A minibinder against ribosomal protein uS7

A binder for this site on small ribosomal subunit protein uS7 from Geotalea daltonii had to satisfy several kinds of chemistry at once. A helical stretch of the target presented methionine, alanine and aromatic side chains, with charged residues at one end and the polar edge of a strand alongside. Covering the nonpolar surface meant finding partners for the polar groups around it.

Target sequence: MPRRREVAKRIILPDPKYGDRVVAKLVNIIMFDGKKSTAERALYGALEIVSEKVNEEPVKILKKSLDNIKPMLEVKSRRVGGSTYQVPVEVRAERRVSLAMRWLVKYANDRSEKTVTDKLAGEILDAYNNRGAAVKKREDTHKMAEANRAFAHYRW

Starting binder sequence: RREELERLLEIVREGLRFLAEFRGEPDDENLRQYARQMARAAAPFVSPEEARRLMAASVEGDIEEVREAMRRILREMEELRRQ

Predicted complex (target, then binder):
Amino acid sequence: MPRRREVAKRIILPDPKYGDRVVAKLVNIIMFDGKKSTAERALYGALEIVSEKVNEEPVKILKKSLDNIKPMLEVKSRRVGGSTYQVPVEVRAERRVSLAMRWLVKYANDRSEKTVTDKLAGEILDAYNNRGAAVKKREDTHKMAEANRAFAHYRW
Amino acid sequence: RREELERLLEIVREGLRFLAEFRGEPDDENLRQYARQMARAAAPFVSPEEARRLMAASVEGDIEEVREAMRRILREMEELRRQ
């Protein structure tokens, strides 16, 4: 048995408000300087704002928003004969979730709203409606993968 | 060789459409690798100068410089196709 398979994954406890591991993982990605309760208040506030606008359960909204951001394909660099090439690869399920969360937070932070709560709410709502910069990132990631797939077939 | 040129022409046209909507960071490594890969594939069908121009854009340029270099490559390949 390979010893590497015995390395335990970090366990993420469910968040205290919704009892949900996806929410808890997202809080950890938002968190800065160990300020978990600040990140929780920002995310919970954002979810309440969007829930009111869409008239849906907050966690259900978040999961749909993340689902719209998750990439199915990305490019990976491979070394062949001393040269580096990009090849399209399918994204593993756990990495899809991680990328979606990273992009949600990254592009929320780029927004012009005044508070982190409002930035998160805006990006979550846009993603829920299959719009916004995080969804655009997924689209660009898929287009890059497809562009590189054409090269794979071209190389004879 | 003609079939190879036709296939690559479509790849370049698709690449220009992709780049028209791409909003990646100026230092996006995937864009740079894509541009390098394009330069290598196009080299047999364009002048060495234009292949090097796209390669240079992939190292130092932004998205618009990559687009312009690819437009030049497309023009030369279309001219070759007509011959």

The 83-residue binder met the target with its first two helices and the loop between them. All structures and binding changes here were computed rather than measured, and reflect how a structure prediction model rated each variant's interface. Each candidate was made from, and compared with, the parent sequence, meaning the best design up to that point. Substitutions always refer to the binder.

The first candidate combined I11→L, F22→Y and Y34→F and was expected to be a stronger binder. Each side chain kept its predecessor's partners: L11 in helix 1 lay against target A150, F151 and Y154, Y22 in the loop against target D140 and M144, and F34 in helix 2 against target M144, A147 and F151. The binder's G24 gained a backbone hydrogen bond to target D140, and its E25 traded a salt bridge with target K106 for one with K137 and a hydrogen bond to Y107. A better-seated loop may have helped, though no one substitution could be credited. This became the parent sequence.

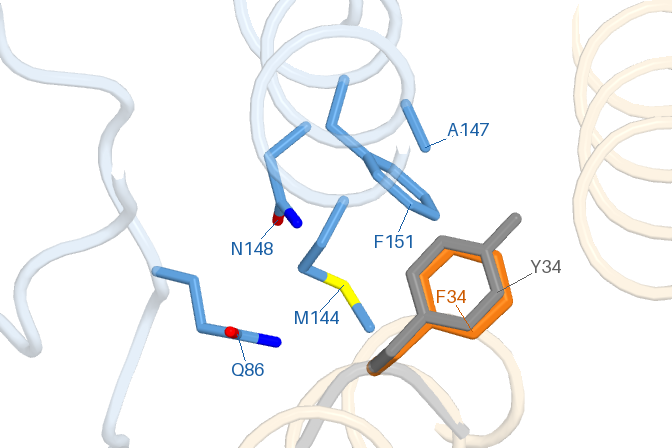
Y34→F beside target M144, A147 and F151, with the old side chain gray, the new one orange and the target's residues blue. The close-ups each come from a single predicted structure, whose polar contacts are dashed; the text counts only contacts that most of the models share.

With D27→S, N30→Q and Q33→E, the modelled interaction got much weaker. No reliable pose emerged. D27 in the loop had made no steady contact, but N30 and Q33 in helix 2 had both met target Q86, and Q33 had hydrogen-bonded to target S77. A longer amide and a new negative charge may have fitted this strand region poorly.

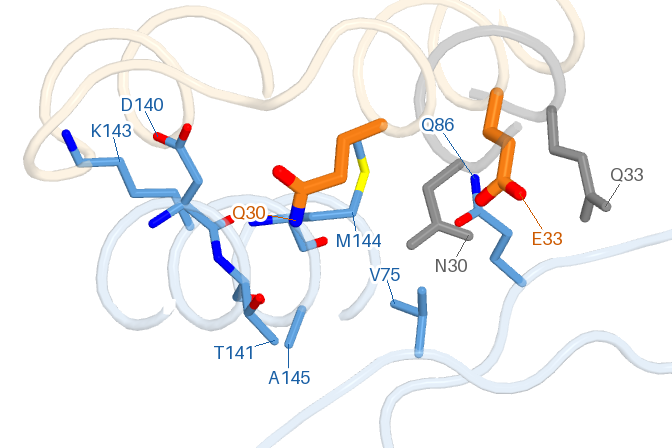
N30→Q and Q33→E, laid onto the parent's pose, near target V75, Q86 and M144.

E21→Q, Y22→E and Q33→K were together predicted to diminish binding sharply. The model could not place this binder with confidence. The changes removed the charge behind E21's salt bridge to target K143, swapped the ring beside target D140 for a potentially repelling carboxylate, and put a positive charge by target Q86. Any of these could have contributed.

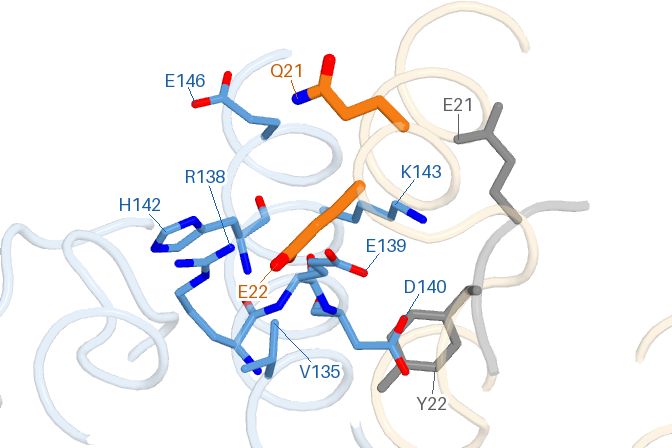
Y22→E and E21→Q, laid onto the parent's pose, near target D140 and K143.

F34→Y alone was predicted to boost binding. The restored tyrosine touched the same target residues, M144, A147 and F151, while the binder's Q33 lost its hydrogen bond to target S77. The hydroxyl might have suited the polar rim of the patch, but the contacts did not explain the gain. This became the parent sequence, keeping L11 and Y22.

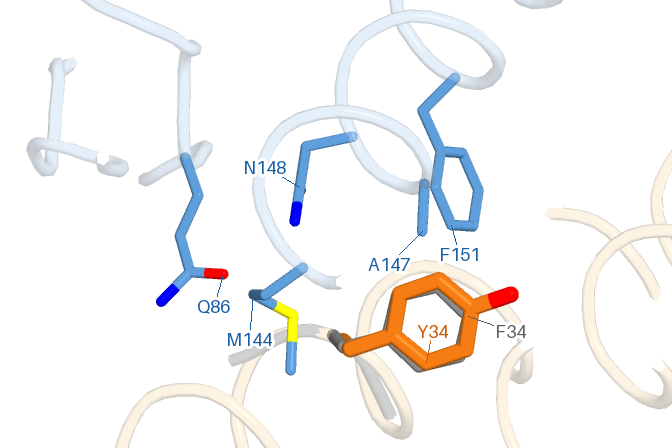
F34→Y among target Q86, M144, A147, N148 and F151.

The Y22→F candidate was expected to be a much weaker binder. Its ring still rested on target D140 and M144, but the binder's E25 lost its salt bridge to target K137. Although no hydrogen bond from the tyrosine hydroxyl had been seen, that group may have suited the charged surroundings and helped position the loop.

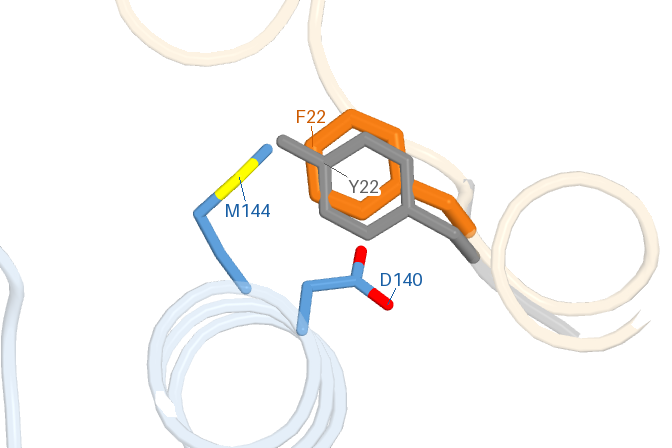
Y22→F beside target D140 and M144.

R7→K, F18→M and E25→P made the modelled interaction far weaker. The binder's position became uncertain. In the parent, R7 had touched target Y154, F18 had covered target K143, M144 and A147, and E25 had bonded to target Y107 and K137. Methionine lacks a broad, flat face, and proline cannot replace a carboxylate's interactions, so both were plausible causes.

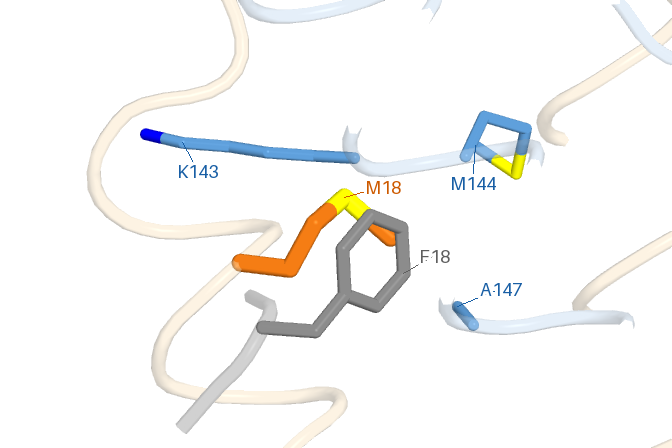
F18→M beside target K143, M144 and A147.

N30→L was predicted to diminish binding greatly. Asparagine had hydrogen-bonded to target Q86, whereas leucine only made packing contacts with target V75, Q86 and M144. Farther away, the binder lost the hydrogen bonds from G24 to target D140 and from E25 to target Y107, along with L11's contact with target A150. A bulkier, branched side chain here may have nudged the whole binder out of place.

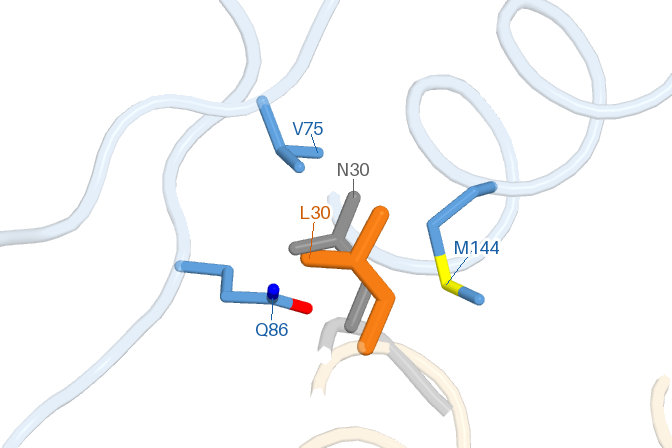
N30→L near target V75, Q86 and M144.

A candidate carrying R7→F, L8→F and Y34→V was expected to bind far more weakly. It had no dependable pose. The first two substitutions altered helix 1 where it met target Y154. Valine was probably too short to span target M144, A147 and F151 as Y34 had, though its effect was not isolated.

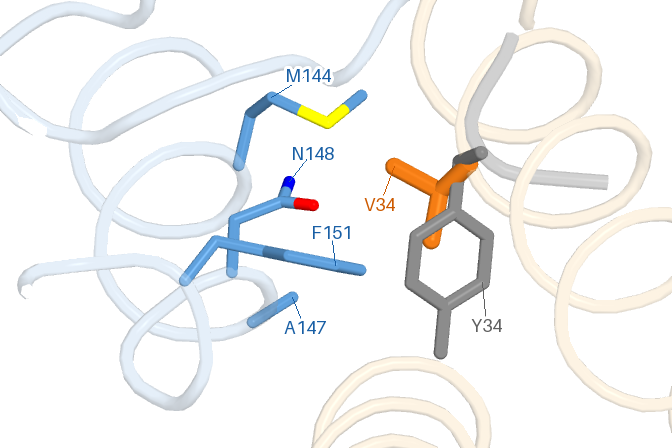
Y34→V near target M144, A147 and F151.

The modelled interaction also weakened greatly with R23→Y, L31→K and A41→K. No convincing complex was found. R23 in the loop had leaned on target K136 despite their like charges and made a backbone hydrogen bond to target D140. L31 had grazed target M144, and A41 target F151 and Y154, so the lysines may have brought charge too close to nonpolar surface.

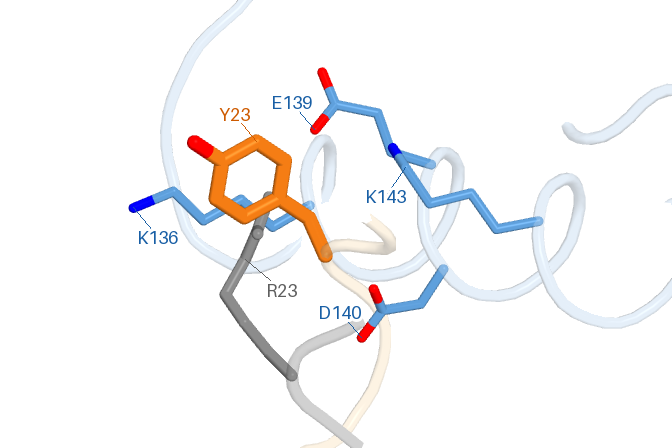
R23→Y, laid onto the parent's pose, near target K136 and D140.

Y22→F, G24→Y and E25→M were predicted to reduce binding steeply. The model settled on no clear arrangement. Y22→F had already been costly alone. In addition, the loop lost the flexible glycine whose backbone bonded to target D140, and the carboxylate that reached target Y107 and K137.

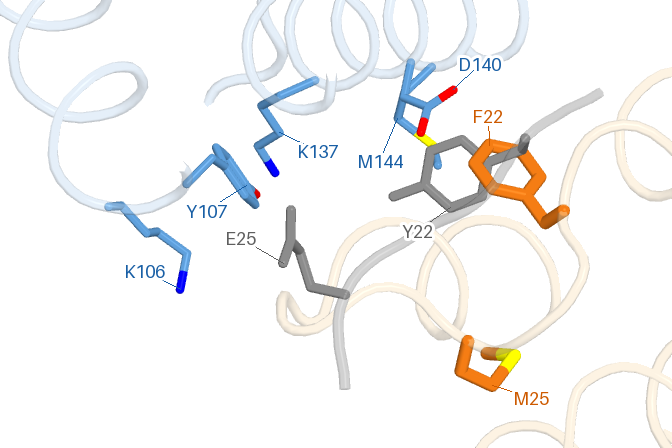
Y22→F and E25→M near target Y107, K137, D140 and M144.

E14→V, F18→Y and R23→E gave what was expected to be a much weaker binder. Its placement was unreliable. E14 in helix 1 had only brushed target A150. A hydroxyl on F18 may have been hard to bury against target M144 and A147, and glutamate at 23, though complementary to target K136, would also have been near target D140.

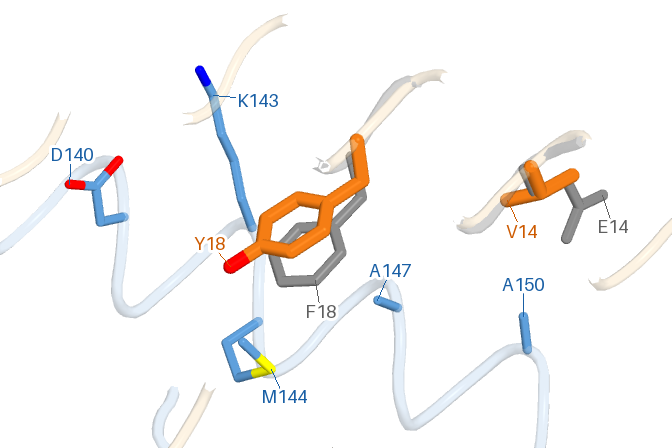
F18→Y and E14→V near target K143, M144, A147 and A150.

With L11→Q alone, the modelled interaction got far weaker. The binder no longer had a well-defined pose. Leucine, like the original isoleucine, had nestled against target A150, F151 and Y154. An amide there would probably have shed water without finding good hydrogen-bond partners, suggesting that this position needed a hydrophobic side chain.

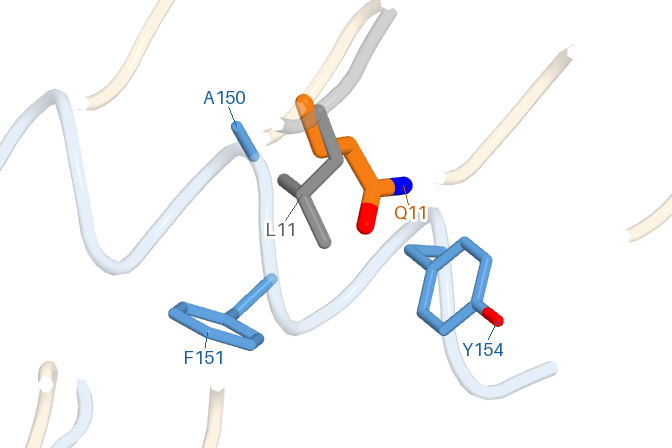
L11→Q, laid onto the parent's pose, beside target A150, F151 and Y154.

L31→F, Y34→W and A41→I were predicted to diminish binding substantially. F31 pressed more fully on target M144, W34 kept the tyrosine's partners, and I41 reached target F151, Y154 and W156. The binder's R7 and L8 gained backbone hydrogen bonds to target Y154, but R23, E25 and Q37 lost polar links to target D140, K137 and Q86, respectively. The added bulk in helix 2 may have tilted the binder away from those partners.

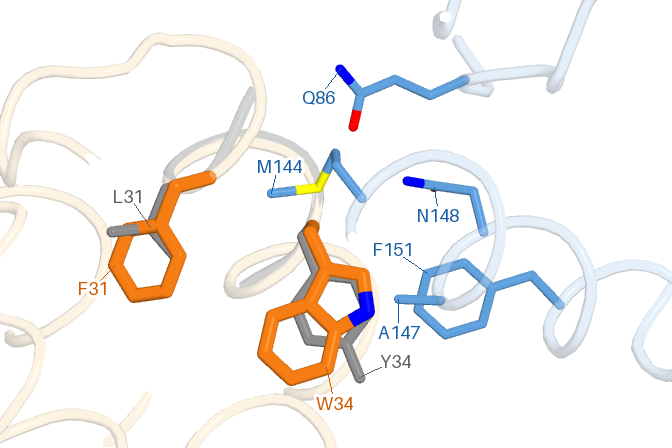
Y34→W and L31→F near target M144, A147 and F151.

E21→R, N30→A and Q33→N left predicted binding about the same. R21 gave up the salt bridge to target K143 but kept packing against it and made a backbone hydrogen bond to it. A30 bonded to target Q86 through the backbone, and N33 hydrogen-bonded to Q86 in place of the backbone of target T84. The salt bridge and the amide at 30 thus seemed dispensable in this combination. The parent sequence was retained.

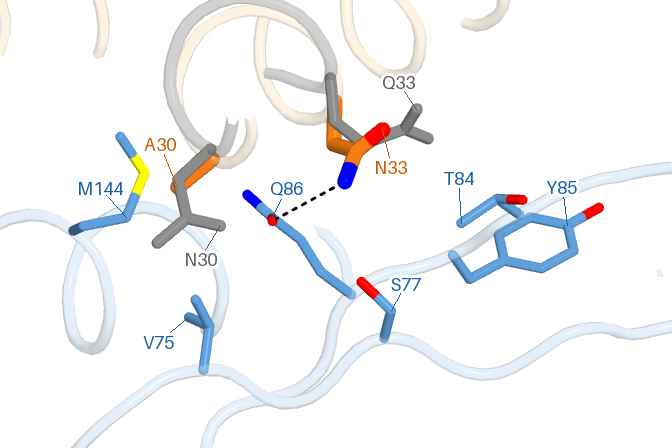
N30→A and Q33→N near target T84, Q86 and M144.

The candidate with G24→I, E29→M and R40→N was expected to be a far weaker binder. I24 rested on target K137 but lacked glycine's backbone hydrogen bond to target D140. In helix 2, M29 and N40 lost their predecessors' light contacts with the target strand at T84, Y85 and Q86. Isoleucine's restricted backbone may have reshaped the loop, although the three effects could not be separated.

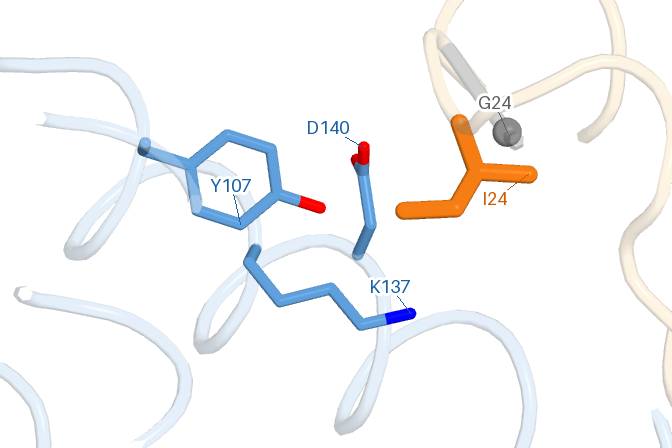
G24→I near target Y107, K137 and D140.

L8→F, A41→V and P44→R made the modelled interaction stronger. V41 packed against target F151 and Y154, which alanine had only skimmed. F8 touched target Y154 less than leucine had, and R44 newly brushed it. Valine may have filled a small gap, and replacing proline may have steadied helix 2, but neither was tested alone. All three entered the parent sequence.

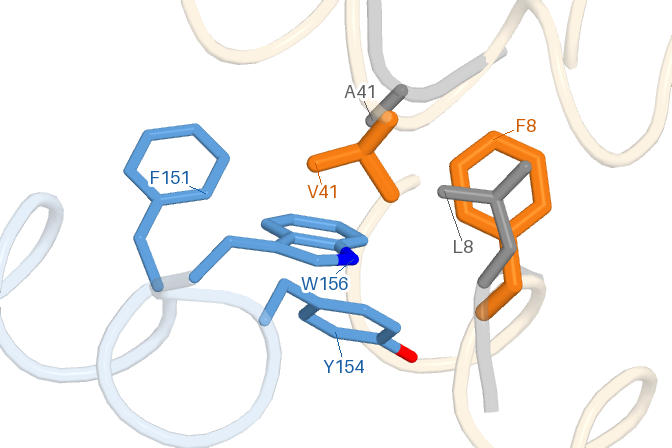
A41→V and L8→F near target F151, Y154 and W156.

Q33→K, Y34→F and M70→F were predicted to diminish binding severely. No trustworthy pose resulted. Q33 had lain against target Q86, and phenylalanine at 34 had already compared unfavorably with tyrosine. M70 in helix 4 had no steady target contact, so any effect there was presumably through the binder's fold.

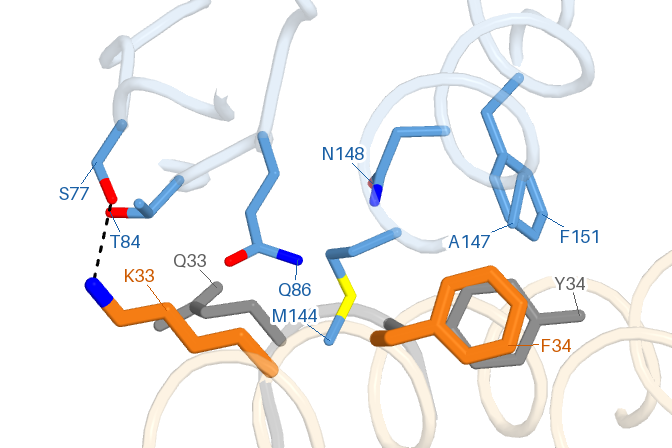
Y34→F and Q33→K near target Q86, M144, A147 and F151.

For N30→V, Q37→W and F45→M, the modelled interaction got much weaker. The binder could not be positioned reliably. Q37 in helix 2 had fitted against target Y85 and F151 while hydrogen-bonding to target N148 and the Q86 backbone, a dual role that bulky tryptophan was unlikely to fill. Valine also put a branched group by target V75, while F45 had made only marginal contact with target Y154.

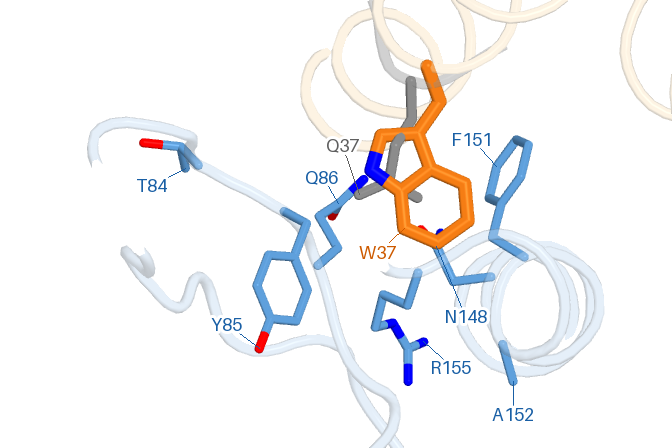
Q37→W, laid onto the parent's pose, among target Y85, Q86, N148 and F151.

E14→R, Q33→K and Y34→F produced a candidate expected to bind much more weakly. R14 came near target R149, a likely repulsion, while K33 stayed against target Q86. F34 shifted off target M144 and F151 to lie on A147 and N148, and the binder's R23 and E25 lost hydrogen bonds to target D140 and Y107. Both the charges and the displaced ring may have mattered.

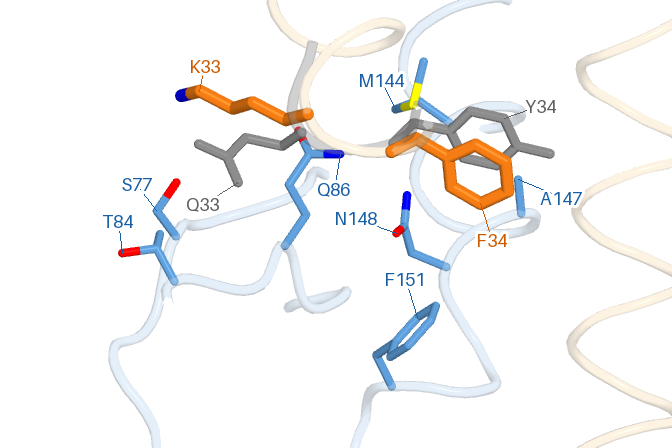
Y34→F and Q33→K beside target Q86, A147 and N148.

The best design overall was the parent sequence carrying L8→F, I11→L, F22→Y, A41→V and P44→R, with the original Y34 restored. It had a confidently modelled interface and was expected to be a much stronger binder than the starting design.

Final binder sequence: RREELERFLELVREGLRFLAEYRGEPDDENLRQYARQMARVAARFVSPEEARRLMAASVEGDIEEVREAMRRILREMEELRRQ

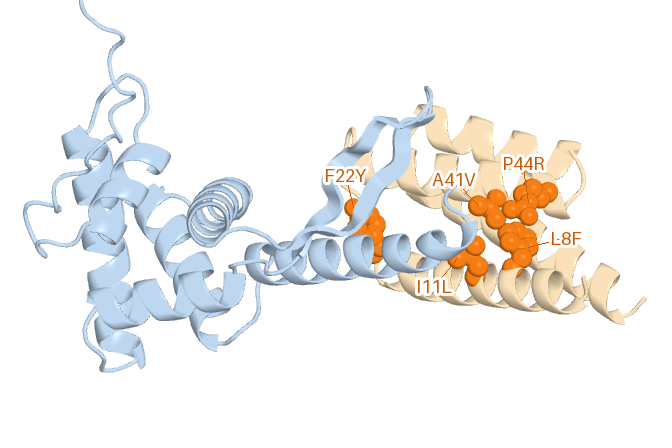
The final complex, with the target pale blue, the binder pale orange and side chains that differ from the start shown as orange spheres.

The predictions favored a close-fitting hydrophobic center over target M144, A147, A150, F151 and Y154, supplied by the binder's L11, F18, Y34, M38 and V41. Single substitutions supported a nonpolar side chain at 11 and tyrosine over phenylalanine at both 22 and 34. Around that center, they favored a compact residue at 30 near target Q86, and the best design kept an amide at 37 for target Q86 and N148, a flexible G24, and a carboxylate at 25 for target Y107. The clearest things to avoid were glutamine at 11, leucine at 30 and loss of either tyrosine hydroxyl. Evidence from combined substitutions also argued, less firmly, against lysine at 33, large residues at 24, and adding bulk at several helix 2 positions at once.